Designing an antibody Fv against an IS200-like transposase

The target is an IS200-like transposase from Pseudomonadota: MARLPRIVIPGHPHHITQRGNRRSRVFFDEGDYVLYVDLLSEAALKFGTEIWSYCLMPNHVHLIAVPSDKNGLRETFADAAILAISMHT

The starting Fv, numbered sequentially along each chain: VH: QVQLQESGPGLVAPSQSLSITCTVSGFSLTYYSVNWVRQPPGKGLEWLGMILSIDLELYNSALKSRLSISKDNSKSQVFLKMNSLHTDDTARYYCARGRLGSMNYWGQGTTLTVSS VL: DIVLTQSPASLSASVGETVTITCRASGNIGYTLAWYQQKQGKSPQLLVYYTSNLADGVPSRFSGSGSGTQYSLKINSLQPDDFGSYYCQHRRYLPATFGGGTKLEIK

All structures and binding effects described here are computed, and only experiments could confirm them.

Q: What do heavy-chain S53D and L58V, both in CDR-H2, do to the starting design?

A: They are predicted to impair binding, so the starting design remains the parent, the best so far. Heavy-chain Ser53 hydrogen-bonds to target Ser41, and heavy-chain Leu58 rests against target Glu30. The variant cannot be placed reliably. An added negative charge may suit this acidic helix poorly, but the shorter valine could also be responsible.

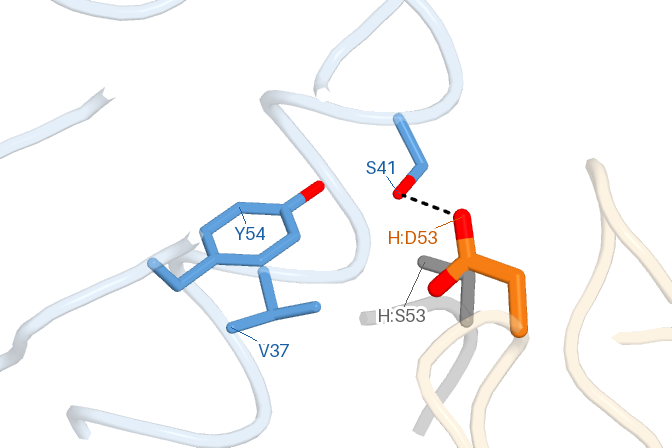
Heavy-chain S53D near target Val37, Ser41 and Tyr54, with the old side chain gray, the new one orange and target residues blue. Dashes in these pictures mark polar contacts in a single prediction; the text goes by what most predictions agree on, which may be fewer bonds.

Q: How does heavy-chain R99N in CDR-H3 fare?

A: This variant is predicted to bind more weakly and is dropped. Heavy-chain Arg99 forms a salt bridge with target Glu42. Short, neutral asparagine probably cannot substitute for that pairing, though its own contacts are uncertain.

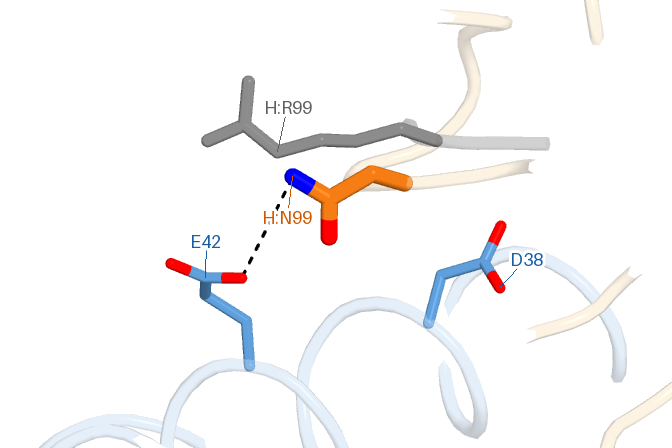
Heavy-chain R99N with target Asp38 and Glu42.

Q: What about heavy-chain I54A together with D55L in CDR-H2?

A: The pair is predicted to be harmful, and the parent stays. Heavy-chain Ile54 packs against target Val37 and Tyr54 and makes a backbone hydrogen bond to the latter, which heavy-chain Asp55 only grazes. No dependable pose emerges for the variant. Alanine plausibly gives up hydrophobic packing, but this step cannot separate the two replacements.

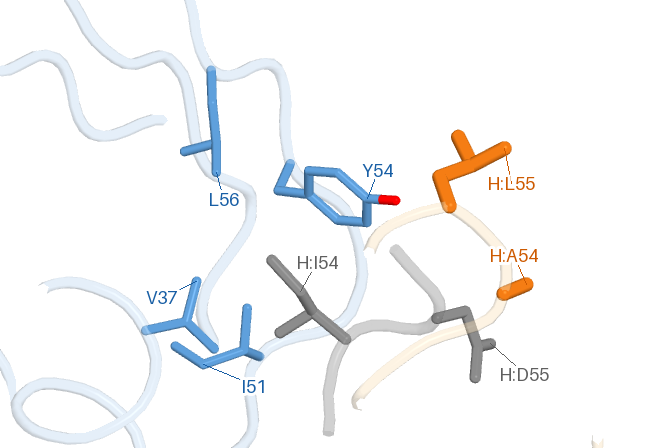
Heavy-chain I54A and D55L laid onto the parent's pose, with target Val37, Ile51, Tyr54 and Leu56.

Q: What follows from heavy-chain M50F in CDR-H2?

A: The design is less likely to bind, by the model, so methionine stays. Heavy-chain Met50 lies against target Val34. A rigid ring may not fit where the flexible side chain does, although there is no trustworthy pose to check.

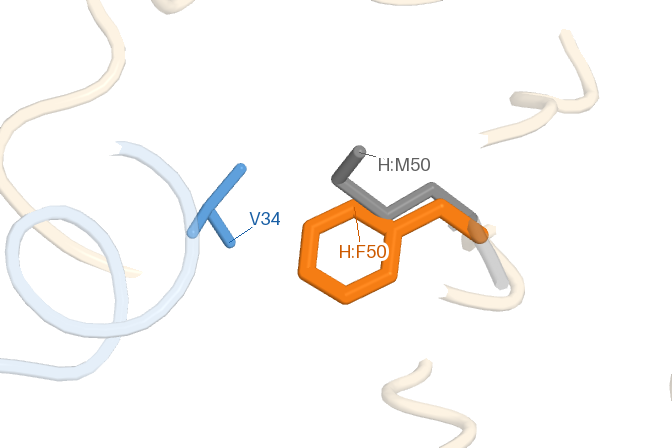
Heavy-chain M50F beside target Val34.

Q: How do heavy-chain S33N in CDR-H1 and R99G in CDR-H3 do together?

A: They are predicted to impair binding severely and are discarded. Heavy-chain Ser33 scarcely reaches target Asp38, while heavy-chain Arg99 pairs with target Glu42. Glycine cannot form that salt bridge and may loosen the loop. The variant's placement is unresolved, as is the asparagine's share of the damage.

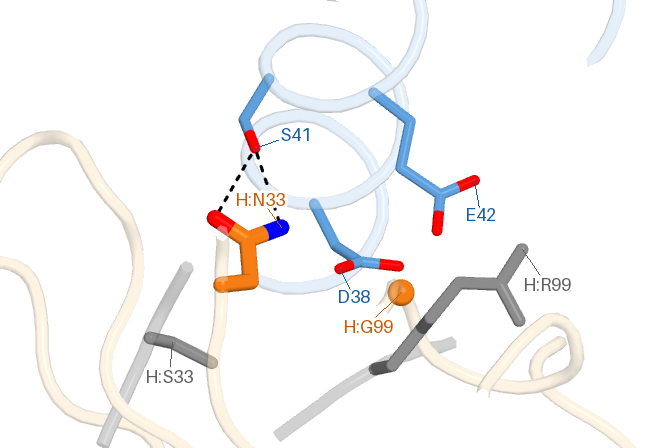
Heavy-chain R99G and S33N with target Asp38, Ser41 and Glu42.

Q: What is the effect of heavy-chain Y31R in CDR-H1?

A: Weaker binding is predicted, and tyrosine is retained. Heavy-chain Tyr31 covers target Ala44 and Leu45. This nonpolar patch probably suits a ring better than a charged side chain, though the model finds no convincing pose with arginine.

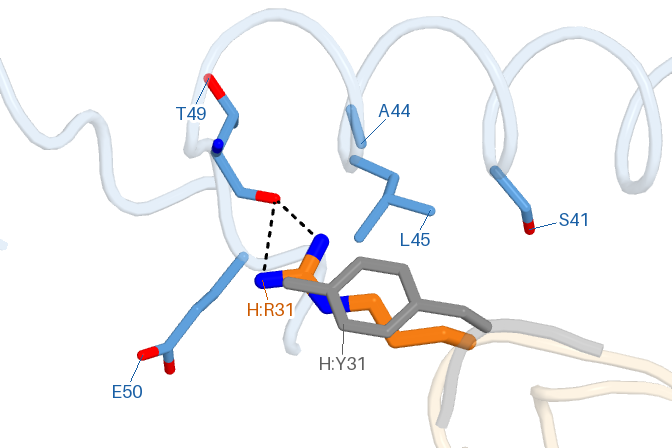
Heavy-chain Y31R with target Ser41, Ala44, Leu45, Thr49 and Glu50.

Q: What comes of pairing heavy-chain Y32H in CDR-H1 with light-chain L94I in CDR-L3?

A: The step is predicted to be helpful, and this variant becomes the parent. Heavy-chain residue 32 only brushes target Leu45, before and after. Light-chain Leu94 contacts target Glu30 and Gly31, while isoleucine keeps just Glu30. These contacts do not explain the gain, and neither replacement can be credited alone.

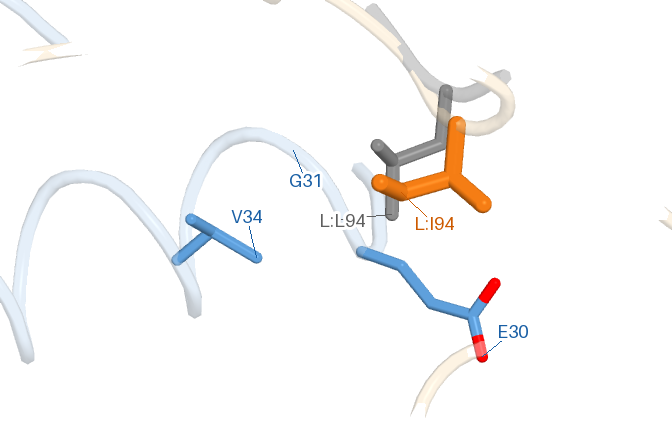
Light-chain L94I with target Glu30, Gly31 and Val34.

Q: How does this parent respond to heavy-chain I54P plus light-chain I94V?

A: The variant is predicted to bind more weakly and is set aside. Light-chain Val94 still meets target Glu30, but heavy-chain Pro54 loses isoleucine's packing against target Tyr54 and finds no lasting substitute. Elsewhere, heavy-chain Tyr31 and Ser53 lose hydrogen bonds to target Thr49 and Ser41, respectively, and heavy-chain Leu52 leaves target Val34, although heavy-chain Gly101 gains a backbone hydrogen bond to target Asp38. Proline may distort CDR-H2, but its effect is not isolated.

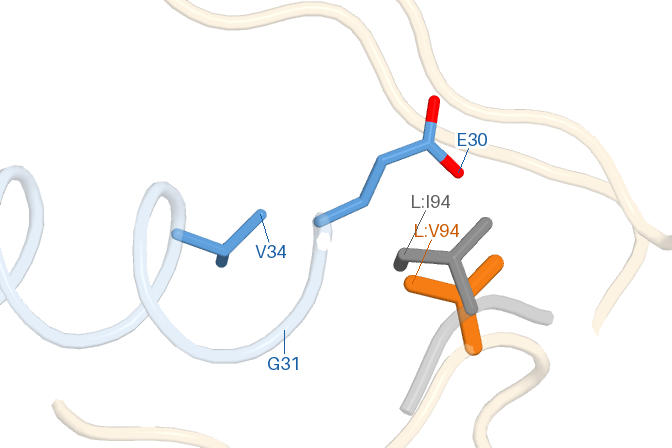
Light-chain I94V with target Glu30, Gly31 and Val34.

Q: What happens with heavy-chain S53F in CDR-H2?

A: It is predicted to improve binding and is carried forward. Serine's hydrogen bond to target Ser41 gives way to a ring nestled against target Val37, Leu40, Ser41 and Ile51. Covering this largely hydrophobic surface between helix and strand appears to be worth more than the polar bond.

Other contacts shift too. Heavy-chain Ile54 reaches target Ile51, and target Asp38 gains a hydrogen bond from the heavy-chain Gly101 backbone and a salt bridge with light-chain Arg91. Heavy-chain Leu100 loses contact with target Leu39.

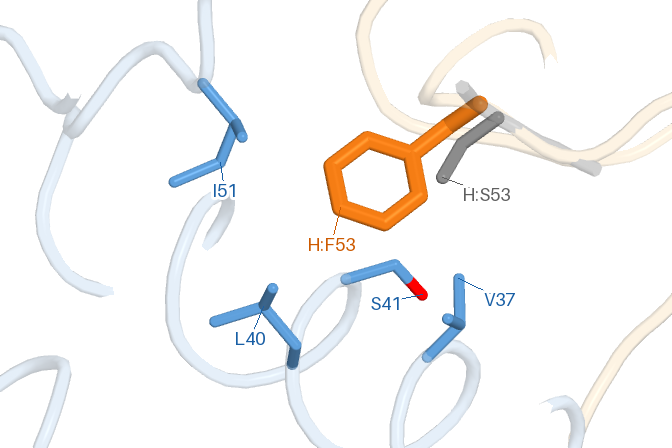
Heavy-chain S53F with target Val37, Leu40, Ser41 and Ile51.

Q: And light-chain R91Y in CDR-L3?

A: This replacement is predicted to be harmful, so the parent stands. Light-chain Arg91 leans on target Val34 and pairs with target Asp38, whereas tyrosine holds no consistent contact. Heavy-chain Leu58 also loses target Val34. Heavy-chain Leu100 gains packing with target Leu39 and a backbone hydrogen bond to target Asp38, apparently too little to offset the missing salt bridge and packing.

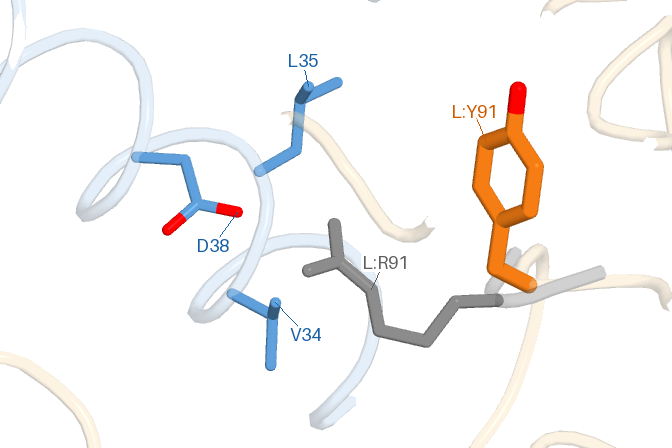
Light-chain R91Y with target Val34, Leu35 and Asp38.

Q: What does heavy-chain L56I do in CDR-H2?

A: It is predicted to be harmless but brings no clear gain, and leucine stays. Both side chains rest against target Tyr54, suggesting that this contact tolerates either branching pattern.

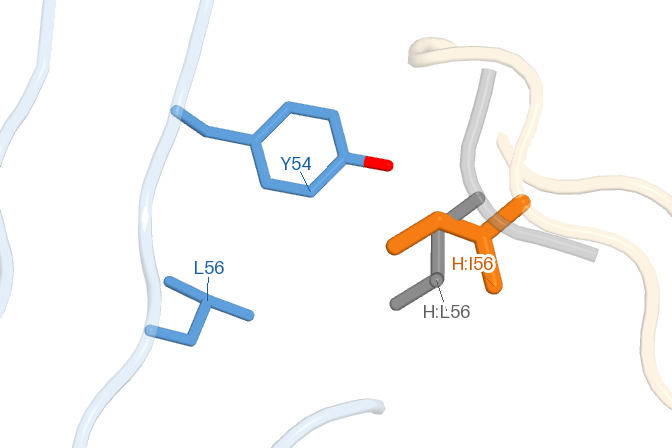
Heavy-chain L56I with target Tyr54 and Leu56.

Q: How does heavy-chain G101Y in CDR-H3 turn out?

A: Predicted binding is about the same, so the parent is kept. Glycine's backbone hydrogen bond to target Asp38 is exchanged for tyrosine packing against target Leu35, and heavy-chain Leu100 regains target Leu39. The gains and the loss may roughly cancel.

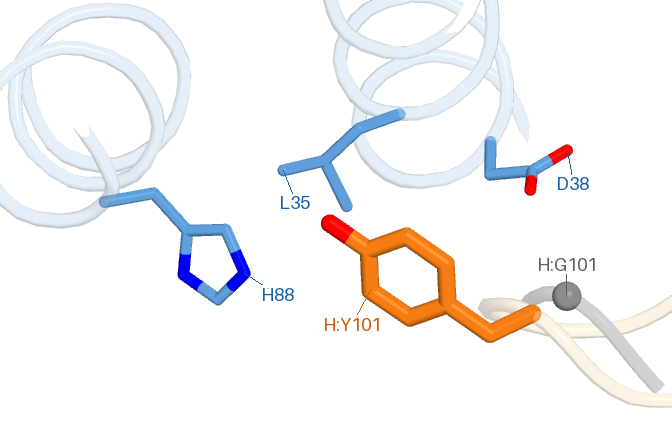
Heavy-chain G101Y with target Leu35, Asp38 and His88.

Q: What about heavy-chain L58I in CDR-H2 combined with G101M in CDR-H3?

A: Together they are predicted to be roughly neutral, and neither is adopted. Heavy-chain Ile58 touches target Glu30 and Val34 just as leucine does. Heavy-chain Met101 keeps the backbone hydrogen bond to target Asp38 and adds contact with target Leu35. That extra packing seems to offer little, unless the other replacement masks a benefit.

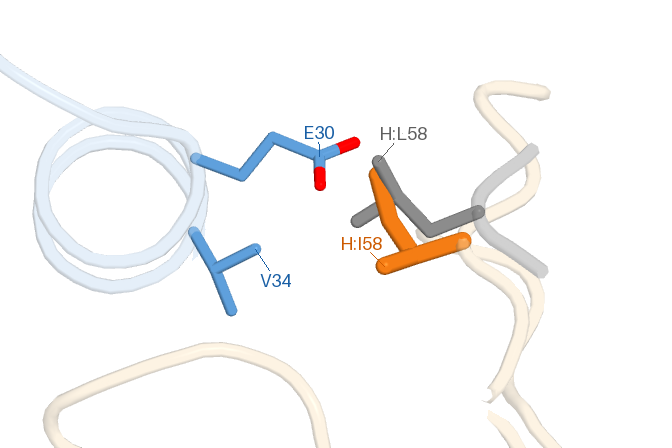
Heavy-chain L58I with target Glu30 and Val34.

Q: Where does heavy-chain Y31N in CDR-H1 lead?

A: By the model, this variant is less likely to bind, and it is dropped. Heavy-chain Tyr31 lies across target Ala44, Leu45 and Thr49 and hydrogen-bonds to the Thr49 backbone. Asparagine instead makes a backbone hydrogen bond to target Ser41, while heavy-chain Ile54 gains one to target Tyr54. Taken with the arginine result, this suggests that the ring's broad packing is hard to replace with a polar side chain.

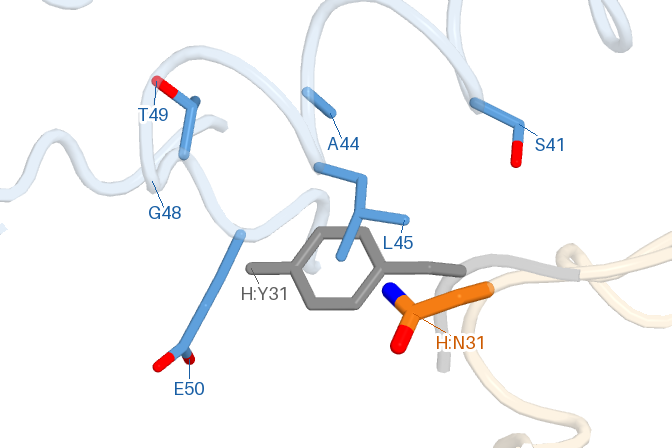
Heavy-chain Y31N with target Ser41, Ala44, Leu45, Gly48, Thr49 and Glu50.

Q: What is the result of heavy-chain D55G in CDR-H2?

A: The design is predicted to bind more tightly and becomes the parent. Aspartate and glycine both merely skim target Tyr54, so direct contact does not explain the gain. Elsewhere, heavy-chain Thr30 now meets target Glu50 and light-chain Ile94 meets target Val34, while heavy-chain Tyr31 loses its hydrogen bond to target Thr49. Glycine may ease the loop's turn, or removing a negative charge may help near an acidic target surface.

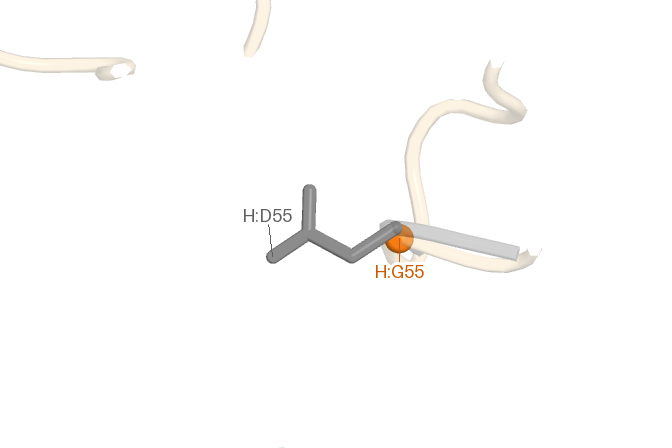
Heavy-chain D55G, with no target residue close enough to be drawn.

Q: How does heavy-chain F53N in CDR-H2 fare?

A: It is predicted to impair binding greatly, so phenylalanine stays. Heavy-chain Phe53 sits against target Val37, Leu40, Ser41 and Ile51, and with asparagine the complex cannot be modelled with confidence. A small polar amide probably cannot stand in for the ring on this hydrophobic patch.

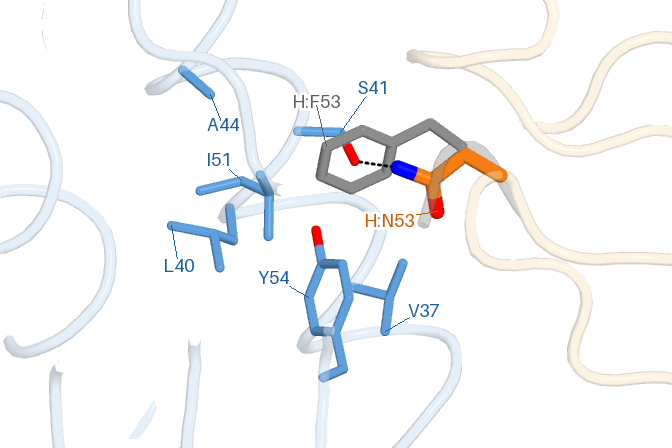
Heavy-chain F53N with target Val37, Leu40, Ser41, Ala44, Ile51 and Tyr54.

The best design overall carries heavy-chain Y32H, S53F and D55G with light-chain L94I. It is predicted to bind far more tightly than the starting design, and its interface is modelled with confidence.

Its sequence: VH: QVQLQESGPGLVAPSQSLSITCTVSGFSLTYHSVNWVRQPPGKGLEWLGMILFIGLELYNSALKSRLSISKDNSKSQVFLKMNSLHTDDTARYYCARGRLGSMNYWGQGTTLTVSS VL: DIVLTQSPASLSASVGETVTITCRASGNIGYTLAWYQQKQGKSPQLLVYYTSNLADGVPSRFSGSGSGTQYSLKINSLQPDDFGSYYCQHRRYIPATFGGGTKLEIK

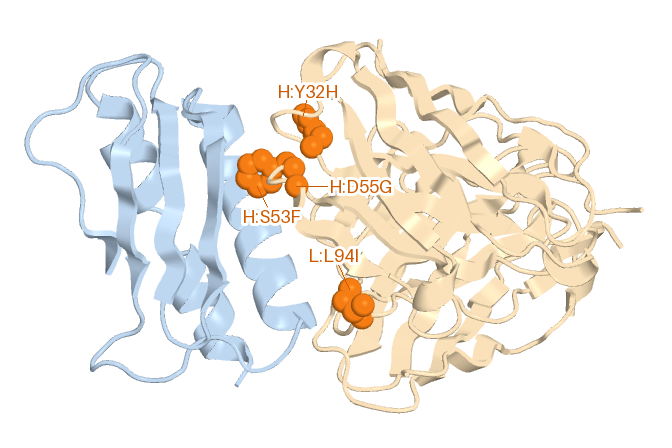
The whole final complex, with the target pale blue, the binder pale orange and side chains that differ from the start as orange spheres.

For this target, the predictions favor hydrophobic packing flanked by positive charges. Phenylalanine at heavy-chain position 53 covers target Val37, Leu40 and Ile51, and tyrosine at heavy-chain position 31 covers target Ala44 and Leu45. Aliphatic side chains at heavy-chain positions 52, 54, 56 and 58 and light-chain position 94 extend the packing over target Glu30, Val34, Val37 and Tyr54. The target's acidic residues are met by arginines: heavy-chain Arg99 for Glu42, light-chain Arg91 for Asp38, and light-chain Arg92, which no step varies, for Asp29 and Asp32.

In the heavy chain, the model also prefers glycine to aspartate at position 55, and tolerates isoleucine at 56 and 58 and tyrosine or methionine at 101 without clear benefit. It disfavors small polar residues at 53, arginine or asparagine at 31 and phenylalanine at 50. Alanine or proline at 54 looks risky, though each appears only in a paired replacement. Finally, the predictions argue against giving up heavy-chain Arg99 or light-chain Arg91, whose salt bridges appear to hold the binder to the acidic helix.